The target is a DNA primase/polymerase bifunctional N-terminal domain-containing protein from Streptomyces.

Target sequence: MLSPLATPAETTKRMRGHTRTPPCPPDPSEEASTVLGQAWRSCTPTSVPTGERFDLVRVDETLGHLALHSLRVRGIRCGAVFADHGSWHFFVPPGSAALPPAMDWPQAVTYLAGQHVTIPARGARAALGTALHWITRDPPGYLFTAPIPLWAALCAFTARPDTTITGMKR

Starting nanobody (VHH) sequence: QWQLVESGGGLVQAGGSLRLSCTASGFTVSRYPVGWYRQTAGNEREWVAFIYPGDYTFYADSVKGRFTISRDNAKNTVYLQMNSLKPEDTAVYYCAAGRYEDGGRFHWGQGTPVTVSS

Co-folded model of the target and the binder:
């Protein structure tokens, strides 16, 4: 079992600039390095277990785009996201499967905990043509996305157009 | 079986502070998401703050910078430090814990009332 992430180092200072990441640059991110260890720094795809150090929320690309945009417009903490053959994966803390009463992850979500997943190589970007690549990685330096707001954003875009997001209540 | 007992609520002047406590039995607070919701009369419960395994904390926008959630593992207790209180913080505060092995259902305490007078 890995050590708990030390929250005193939640320095959110992003990497300098928006340089395109060259293959395998040094990675200064502390939260992701603590949680993922060598998998975060690897120059090759790495199989890692979910369920102990992190969980994943997986959605299709369209829903992923909408949710990520919504969270960012609202200024809500959004961490690393990667794509694997069009499915987007948001990192959440372990135990995020638990939601308030009358709230469930929508059917459009596949919640991953207790199985292995493959993390993209550090330098993998969509422009390189790889099906397994990072959507967000460098800024803002967080790994985890806030789970309850992520659920709310996903519900907003999985409901029928005339259906309210009533599951957020309670 | 899981139990959550809140304490520390009461009457306080605007600008003041309170610390709520949530003591758990039947589980170890460091292994599960534990946090706080609040409910005003005639309204739905709204989430306030949560602490997850690994000490990851998240706050609702309305309380960021004023409220701090923390955990004392030796006492199996989660705290909500509420500073710079406003009349709109008046609510019944509920401790909640997520038991993800049972499909992610939350367990609730009985609630502790907080009144912030102007």
């Amino acid at each position: 079992m890995l050590s708990p992430l030390a929250t005193p180092a939640e320095t959110t200072k992003r990497m300098r600039g928006h340089t395109r990441t060259p293959p395998c640059p040094p990675d200064p991110s502390e939260e992701a390095s603590t949680v993922l260890g060598q998998a975060w720094r690897s120059c090759t795809p790495t199989s890692v277990p979910t369920g102990e150090r992190f969980d994943l929320v997986r959605v299709d690309e369209t829903l992923g785009h909408l949710a990520l945009h919504s969270l960012r417009v609202r200024g809500i903490r959004c961490g690393a996201v990667f794509a694997d053959h069009g499915s987007w994966h948001f990192f959440v803390p372990p135990g995020s499967a638990a939601l308030p009463p009358a709230m469930d992850w929508p059917q459009a979500v596949t919640y991953l905990a207790g199985q292995h997943v493959t993390i993209p190589a550090r330098g993998a970007r969509a422009a390189l043509g790889t099906a397994l690549h990072w959507i967000t990685r460098d800024p803002p330096g967080y790994l985890f996305t806030a789970p309850i707001p992520l659920w709310a954003a996903l519900c907003a875009f999985t409901a029928r157009p005339d259906t309210t997001i009533t599951g957020m209540k309670r | 079986q899981w139990q959550l007992v809140e304490s520390g609520g009461g009457l306080v002047q605007a600008g003041g502070s309170l610390r709520l406590s949530c003591t758990a039995s039947g589980f170890t607070v460091s292994r599960y998401p534990v946090g706080w919701y609040r409910q005003t009369a005639g309204n739905e419960r709204e989430w306030v703050a949560f602490i997850y395994p690994g000490d990851y904390t998240f706050y609702a926008d309305s309380v960021k910078g004023r409220f701090t959630i923390s955990r004392d593992n030796a006492k199996n207790t989660v705290y909500l430090q509420m500073n710079s209180l406003k009349p709109e913080d008046t609510a019944v505060y509920y401790c909640a814990a997520g038991r993800y092995e049972d499909g992610g259902r939350f367990h609730w305490g009985q609630g502790t009332p907080v009144t912030v007078s102007s």

All structures and all effects on binding described here are computed predictions, not measurements.

The first mutant combines Tyr52Gly, Phe58Glu and Gly98Leu in the binder (numbered sequentially along each chain) and is predicted to bind worse than the starting design. In CDR2, Tyr52 originally rests against target Pro93, Ser96 and Pro147, and Phe58 against target Arg77, Pro93, Ala146 and Pro147, while Gly98 in CDR3 only grazes target Ala98. The mutant cannot be placed reliably on the target. Aromatic rings stack well on proline, so losing both is a plausible cause, although the larger side chain at position 98 may contribute.

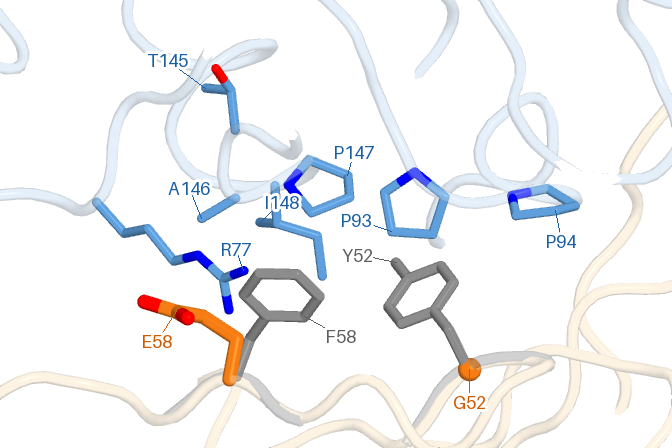
Phe58Glu and Tyr52Gly are overlaid on the earlier pose near target Arg77, Pro93 and Pro147, with old side chains gray, new ones orange and target residues blue. These views use one predicted model apiece and draw its polar contacts as dashes; the text counts only contacts that most of the models share.

Pro53Phe, made alone in the starting design, is expected to hurt. Pro53 in CDR2 makes only marginal contact with target Pro94, and the model gives no dependable arrangement for the mutant. The proline may shape the loop that presents Tyr52, or a phenyl ring may simply be too large for this spot.

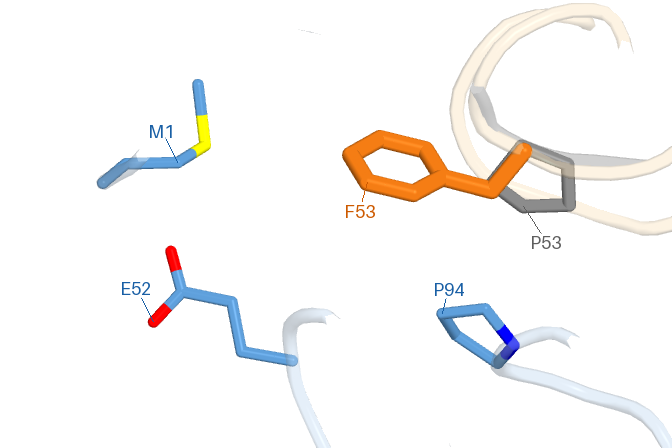
Pro53Phe is overlaid on the earlier pose beside target Met1, Glu52 and Pro94.

With Pro53Ala, Tyr56Arg and Phe58Arg together, predicted affinity falls, and the starting sequence remains the working design. Tyr56 in CDR2 normally lies against target Glu31, Pro93 and Phe144, sharing that proline with Phe58. The mutant's contacts are uncertain, but two flexible, positively charged side chains probably cover this largely nonpolar patch poorly, especially next to target Arg77.

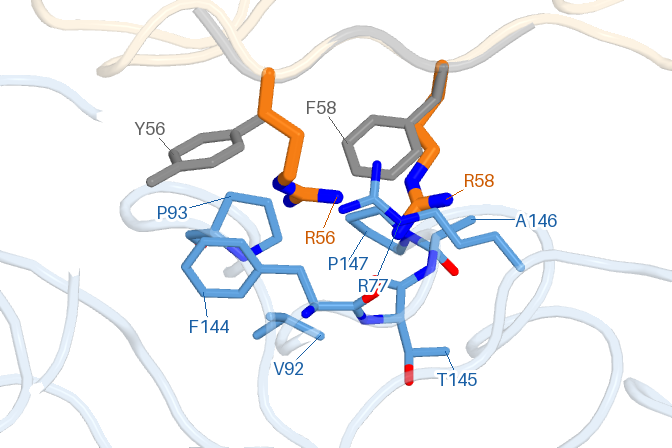
Phe58Arg and Tyr56Arg are superimposed on the earlier pose, with target Arg77, Pro93, Phe144 and Pro147.

The mutant carrying Phe50Glu, Thr57Trp and Arg99Asp is predicted to bind far better and becomes the working design. In CDR2, Phe50 sits against target Ile148, whereas Glu50 only brushes it, and framework Tyr37 now makes contact with that isoleucine. Binder positions 57 and 99 stay at the fringe of target Arg77 and Ala98, respectively. These modest shifts do not explain so large a gain, and the comparison cannot assign it to any one substitution.

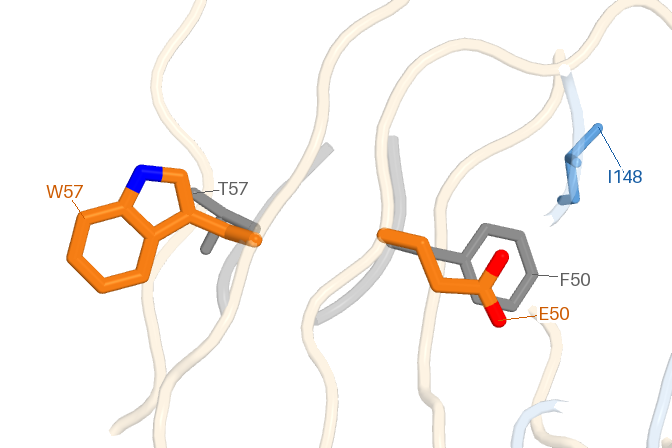
Thr57Trp and Phe50Glu are shown with target Ile148.

Reversing one of these substitutions, Glu50Phe, makes the nanobody far less likely to bind, by the model. The light contact with target Ile148 gives way to a complex with no well-defined geometry, even though phenylalanine is ordinarily a good partner for isoleucine. Glutamate is therefore preferred in this background, which contains Trp57 and Asp99, and it is retained. The contacts do not reveal why.

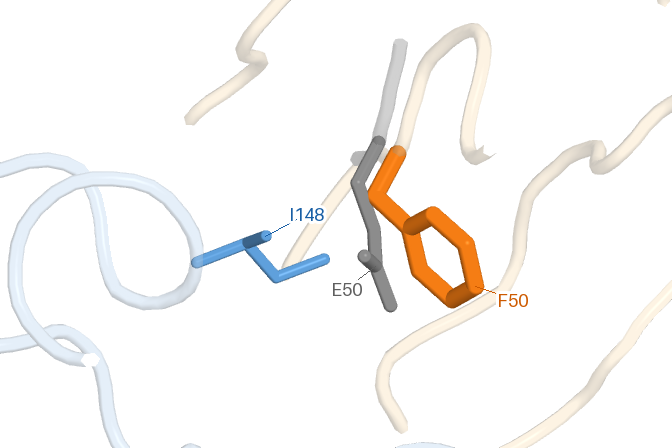
Glu50Phe is shown beside target Ile148.

Tyr52His, Tyr56Arg and Asp99Leu in combination are expected to hurt greatly. In the working design, Tyr52 meets target Pro93, Ser96 and Pro147, Tyr56 meets target Glu31, Val35 and Phe144, and Asp99 hardly reaches target Ala98. No reliable binding mode emerges for the mutant. A smaller, more polar ring and a charged chain probably replace the two tyrosines poorly, and any attraction between Arg56 and target Glu31 appears insufficient to compensate.

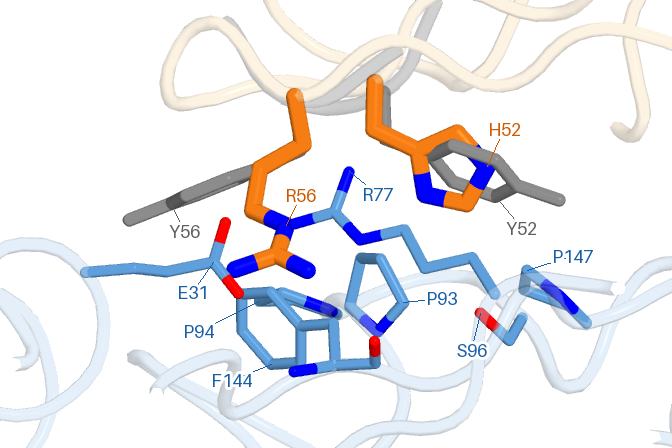
Tyr56Arg and Tyr52His are overlaid on the earlier pose among target Glu31, Pro93, Ser96, Phe144 and Pro147.

When Tyr52Phe, Tyr100His and Phe106Leu are introduced, predicted affinity falls sharply. Two of these substitutions lie in CDR3, where Tyr100 contacts target Gly95 and Ala98, and Phe106 spans target Ala98, Leu99, Pro100 and Pro101. The mutant's placement is uncertain. Smaller side chains may cover this target loop less fully, but their effect cannot be separated from the loss of the Tyr52 hydroxyl.

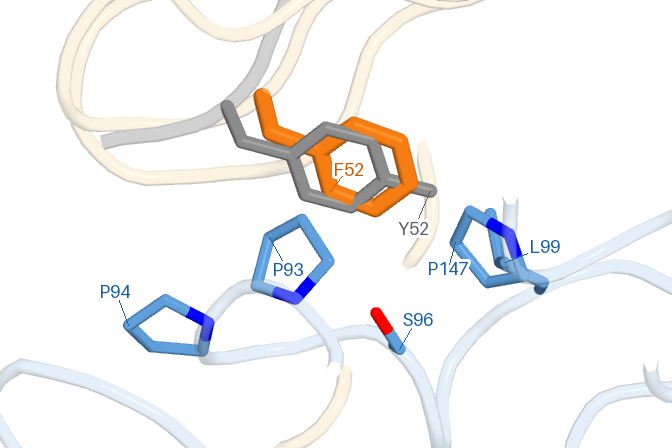
Tyr52Phe is shown with target Pro93, Pro94, Ser96, Leu99 and Pro147.

The single mutant Phe106Met is predicted to bind far worse than the working design. Without the ring that lies along target Ala98 to Pro101, the model no longer settles on a bound arrangement. Methionine is also hydrophobic and of similar size, which suggests that this stretch of the target favors a flat, rigid surface over nonpolar bulk alone.

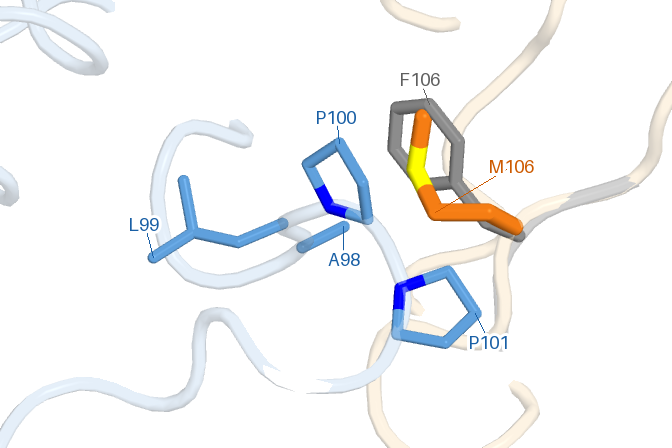
Phe106Met is superimposed on the earlier pose along target Ala98, Leu99, Pro100 and Pro101.

A nanobody with Tyr56Trp, Gly98Lys and Phe106Val is much less likely to bind, by the model. Its new contacts cannot be assigned with confidence. Valine is probably too short to follow the target loop as Phe106 does. Tryptophan may also crowd the site of Tyr56 against target Glu31, Val35 and Phe144, and lysine adds a long, charged chain where glycine just reaches target Ala98.

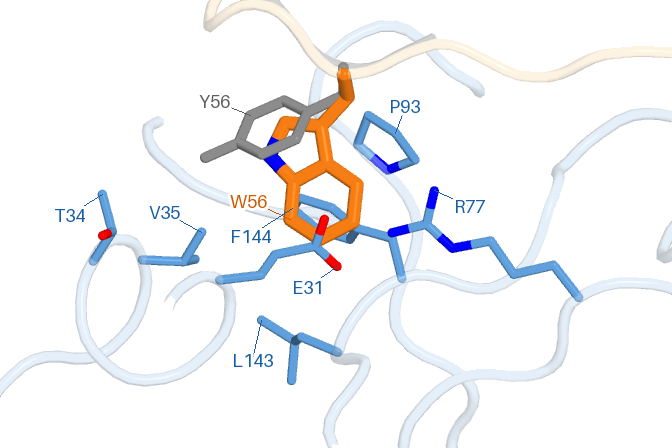
Tyr56Trp is overlaid on the earlier pose near target Glu31, Val35, Pro93 and Phe144.

Phe58Arg on its own causes a large fall in predicted affinity. In the working design, Phe58 nestles among target Arg77, Pro93, Thr145, Ala146 and Pro147, whereas the mutant has no trustworthy docked position. Arginine presumably loses the close fit of the ring against the two prolines, and it may be repelled by target Arg77.

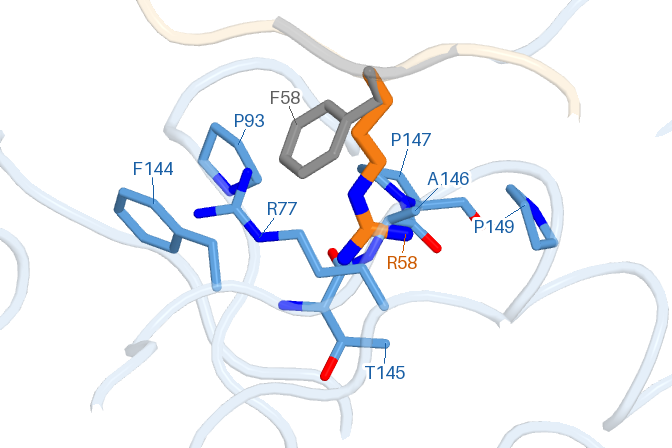
Phe58Arg is set onto the earlier pose among target Arg77, Pro93, Thr145, Ala146 and Pro147.

At the same position, Phe58Tyr is expected to hurt severely as well. The substitution keeps the ring that contacts target Pro93 and Pro147 and adds only a hydroxyl, yet the modelled complex becomes unreliable. Aromatic character is evidently not sufficient here. The site may lack room for the extra oxygen, or may bury it without a hydrogen-bond partner.

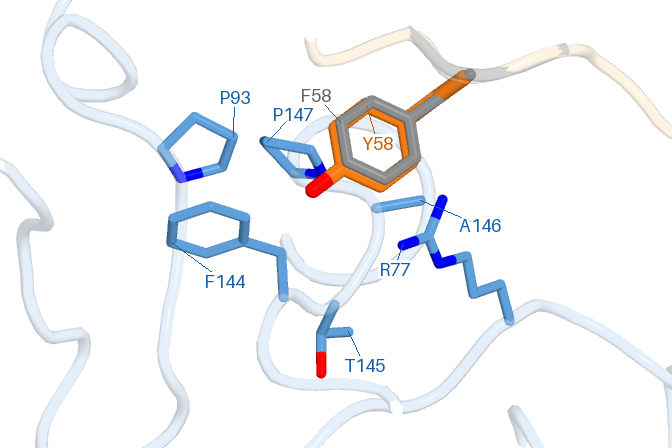
Phe58Tyr is overlaid on the earlier pose with target Arg77, Pro93 and Phe144 to Pro147.

In CDR1, Pro33Leu gives a mutant that is predicted to bind much worse. Pro33 lies against target Gly95, and no dependable contacts can be read for the leucine. Glycine lets a partner approach the backbone closely, so a compact proline may fit where a longer, branched side chain does not. Loss of loop rigidity is another possibility.

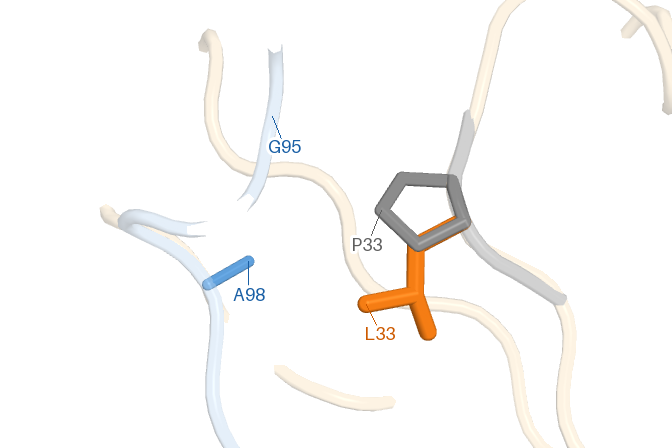
Pro33Leu is superimposed on the earlier pose beside target Gly95 and Ala98.

With Arg31Ser, Glu50Phe and Trp57His, predicted affinity rises, and this mutant becomes the working design. Phe50 again sits against target Ile148, and the backbone of binder Gly104 regains a hydrogen bond to the backbone of target Leu99 that is present in the starting design. His57, like the tryptophan, only skims target Arg77, and binder position 31 makes no consistent contact before or after. Because Glu50Phe alone is strongly unfavorable in the same background, its effect appears to depend on position 31, position 57 or both. The contacts do not show how.

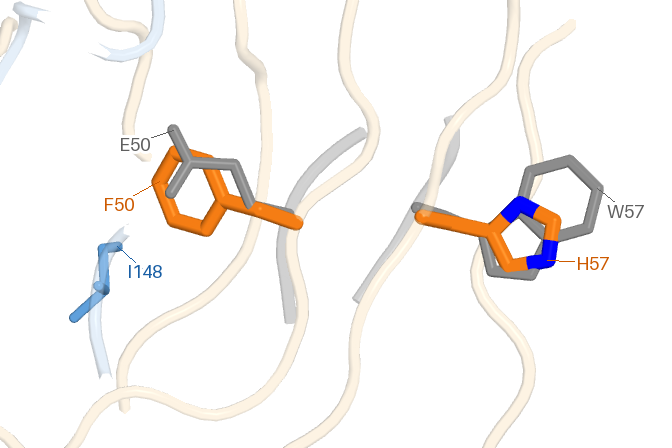
Trp57His and Glu50Phe are shown with target Ile148.

Adding Tyr56Leu, Phe58Asp and Asp99Trp to this new working design makes it far less likely to bind, by the model. The mutant gives up the Tyr56 ring against target Glu31, Pro93 and Phe144 and the Phe58 ring against target Arg77, Pro93, Ala146 and Pro147, and its own orientation is unresolved. Aspartate could in principle pair with that arginine, but a short, charged group probably suits the neighboring prolines poorly. The part played by Trp99 is unknown.

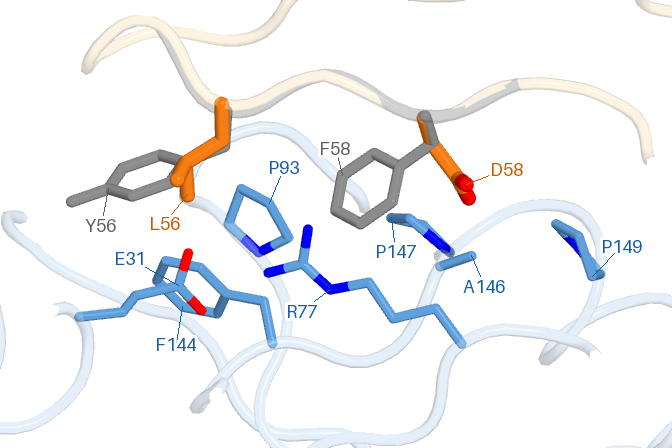
Phe58Asp and Tyr56Leu are overlaid on the earlier pose near target Glu31, Arg77, Pro93, Phe144 and Pro147.

The combination of Tyr56Gln, Phe58Tyr and Phe106Leu is predicted to bind far worse. It alters both the CDR2 contacts around target Pro93 and the CDR3 contacts with target Ala98, Leu99 and Pro100, leaving no credible model of the complex. Phe58Tyr is unfavorable alone in the previous working design and might suffice to explain the result, although removing the rings at positions 56 and 106 could add to the loss.

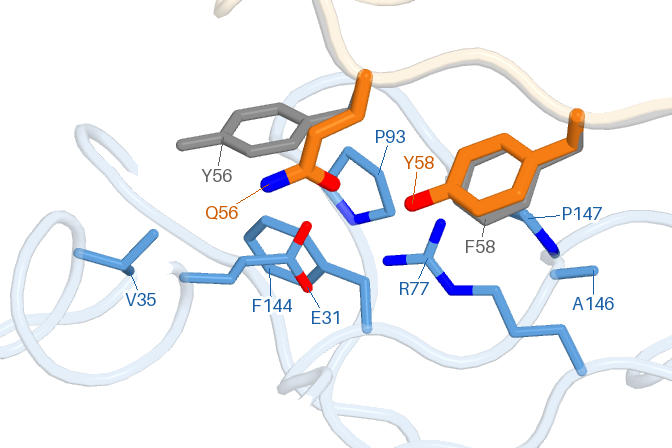
Phe58Tyr and Tyr56Gln are set onto the earlier pose with target Glu31, Val35, Arg77, Pro93 and Phe144.

Arg105His, a single substitution in CDR3, is expected to help and is carried forward. Arg105 makes only glancing contact with target Leu99, whereas His105 rests against target Pro101. The adjacent binder residue, Phe106, also gains a backbone-to-backbone hydrogen bond with target Leu99. The compact imidazole ring plausibly suits the proline surface and helps CDR3 align with the target loop.

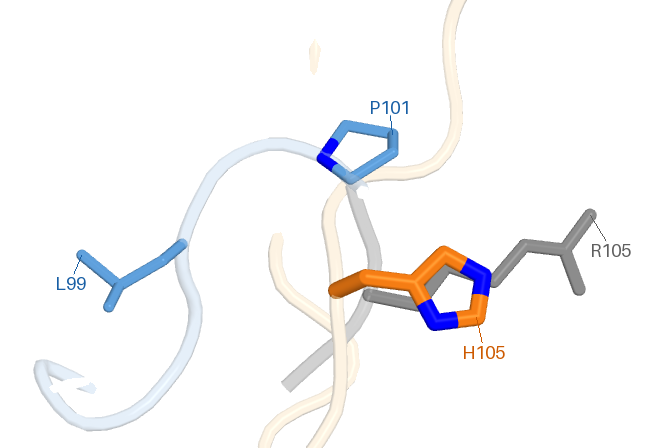
Arg105His is shown with target Leu99 and Pro101.

This mutant ranks highest in the series and is predicted to bind far better than the starting design, with a confidently modelled interface. It differs from the start by Arg31Ser, Thr57His, Arg99Asp and Arg105His.

Final nanobody sequence: QWQLVESGGGLVQAGGSLRLSCTASGFTVSSYPVGWYRQTAGNEREWVAFIYPGDYHFYADSVKGRFTISRDNAKNTVYLQMNSLKPEDTAVYYCAAGDYEDGGHFHWGQGTPVTVSS

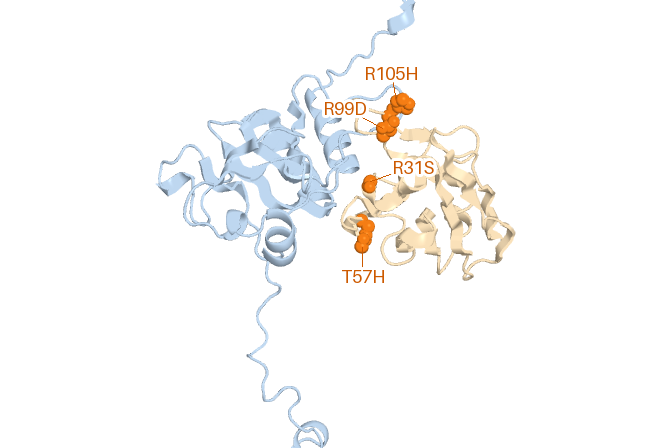
The whole final complex is shown with the target in pale blue, the binder in pale orange and the side chains that differ from the start as orange spheres.

Overall, the predictions favor a binder that lays rings against the target's proline-rich loops. In CDR2, Tyr52, Tyr56 and Phe58 cover the patch around target Pro93, Phe144 and Pro147. The evidence is most direct for Phe58, where even tyrosine is disfavored, whereas the two tyrosines are changed only alongside other residues. In CDR3, the model prefers phenylalanine at 106 and histidine at 105 along target Ala98 to Pro101, with a backbone hydrogen bond to target Leu99. Binder Pro33 and Tyr100 cover target Gly95, while framework Trp47 meets target Ile148 and Pro149, and framework Trp108 meets target Pro100 and Pro101.

At the binder's periphery, Ser31, His57 and Asp99 accompany predicted gains without being tested individually, and the choice between phenylalanine and glutamate at 50 depends on the rest of the sequence. The predictions argue against placing larger side chains at binder Pro33 or Pro53, and against exchanging the central aromatic residues for small, flexible or charged ones.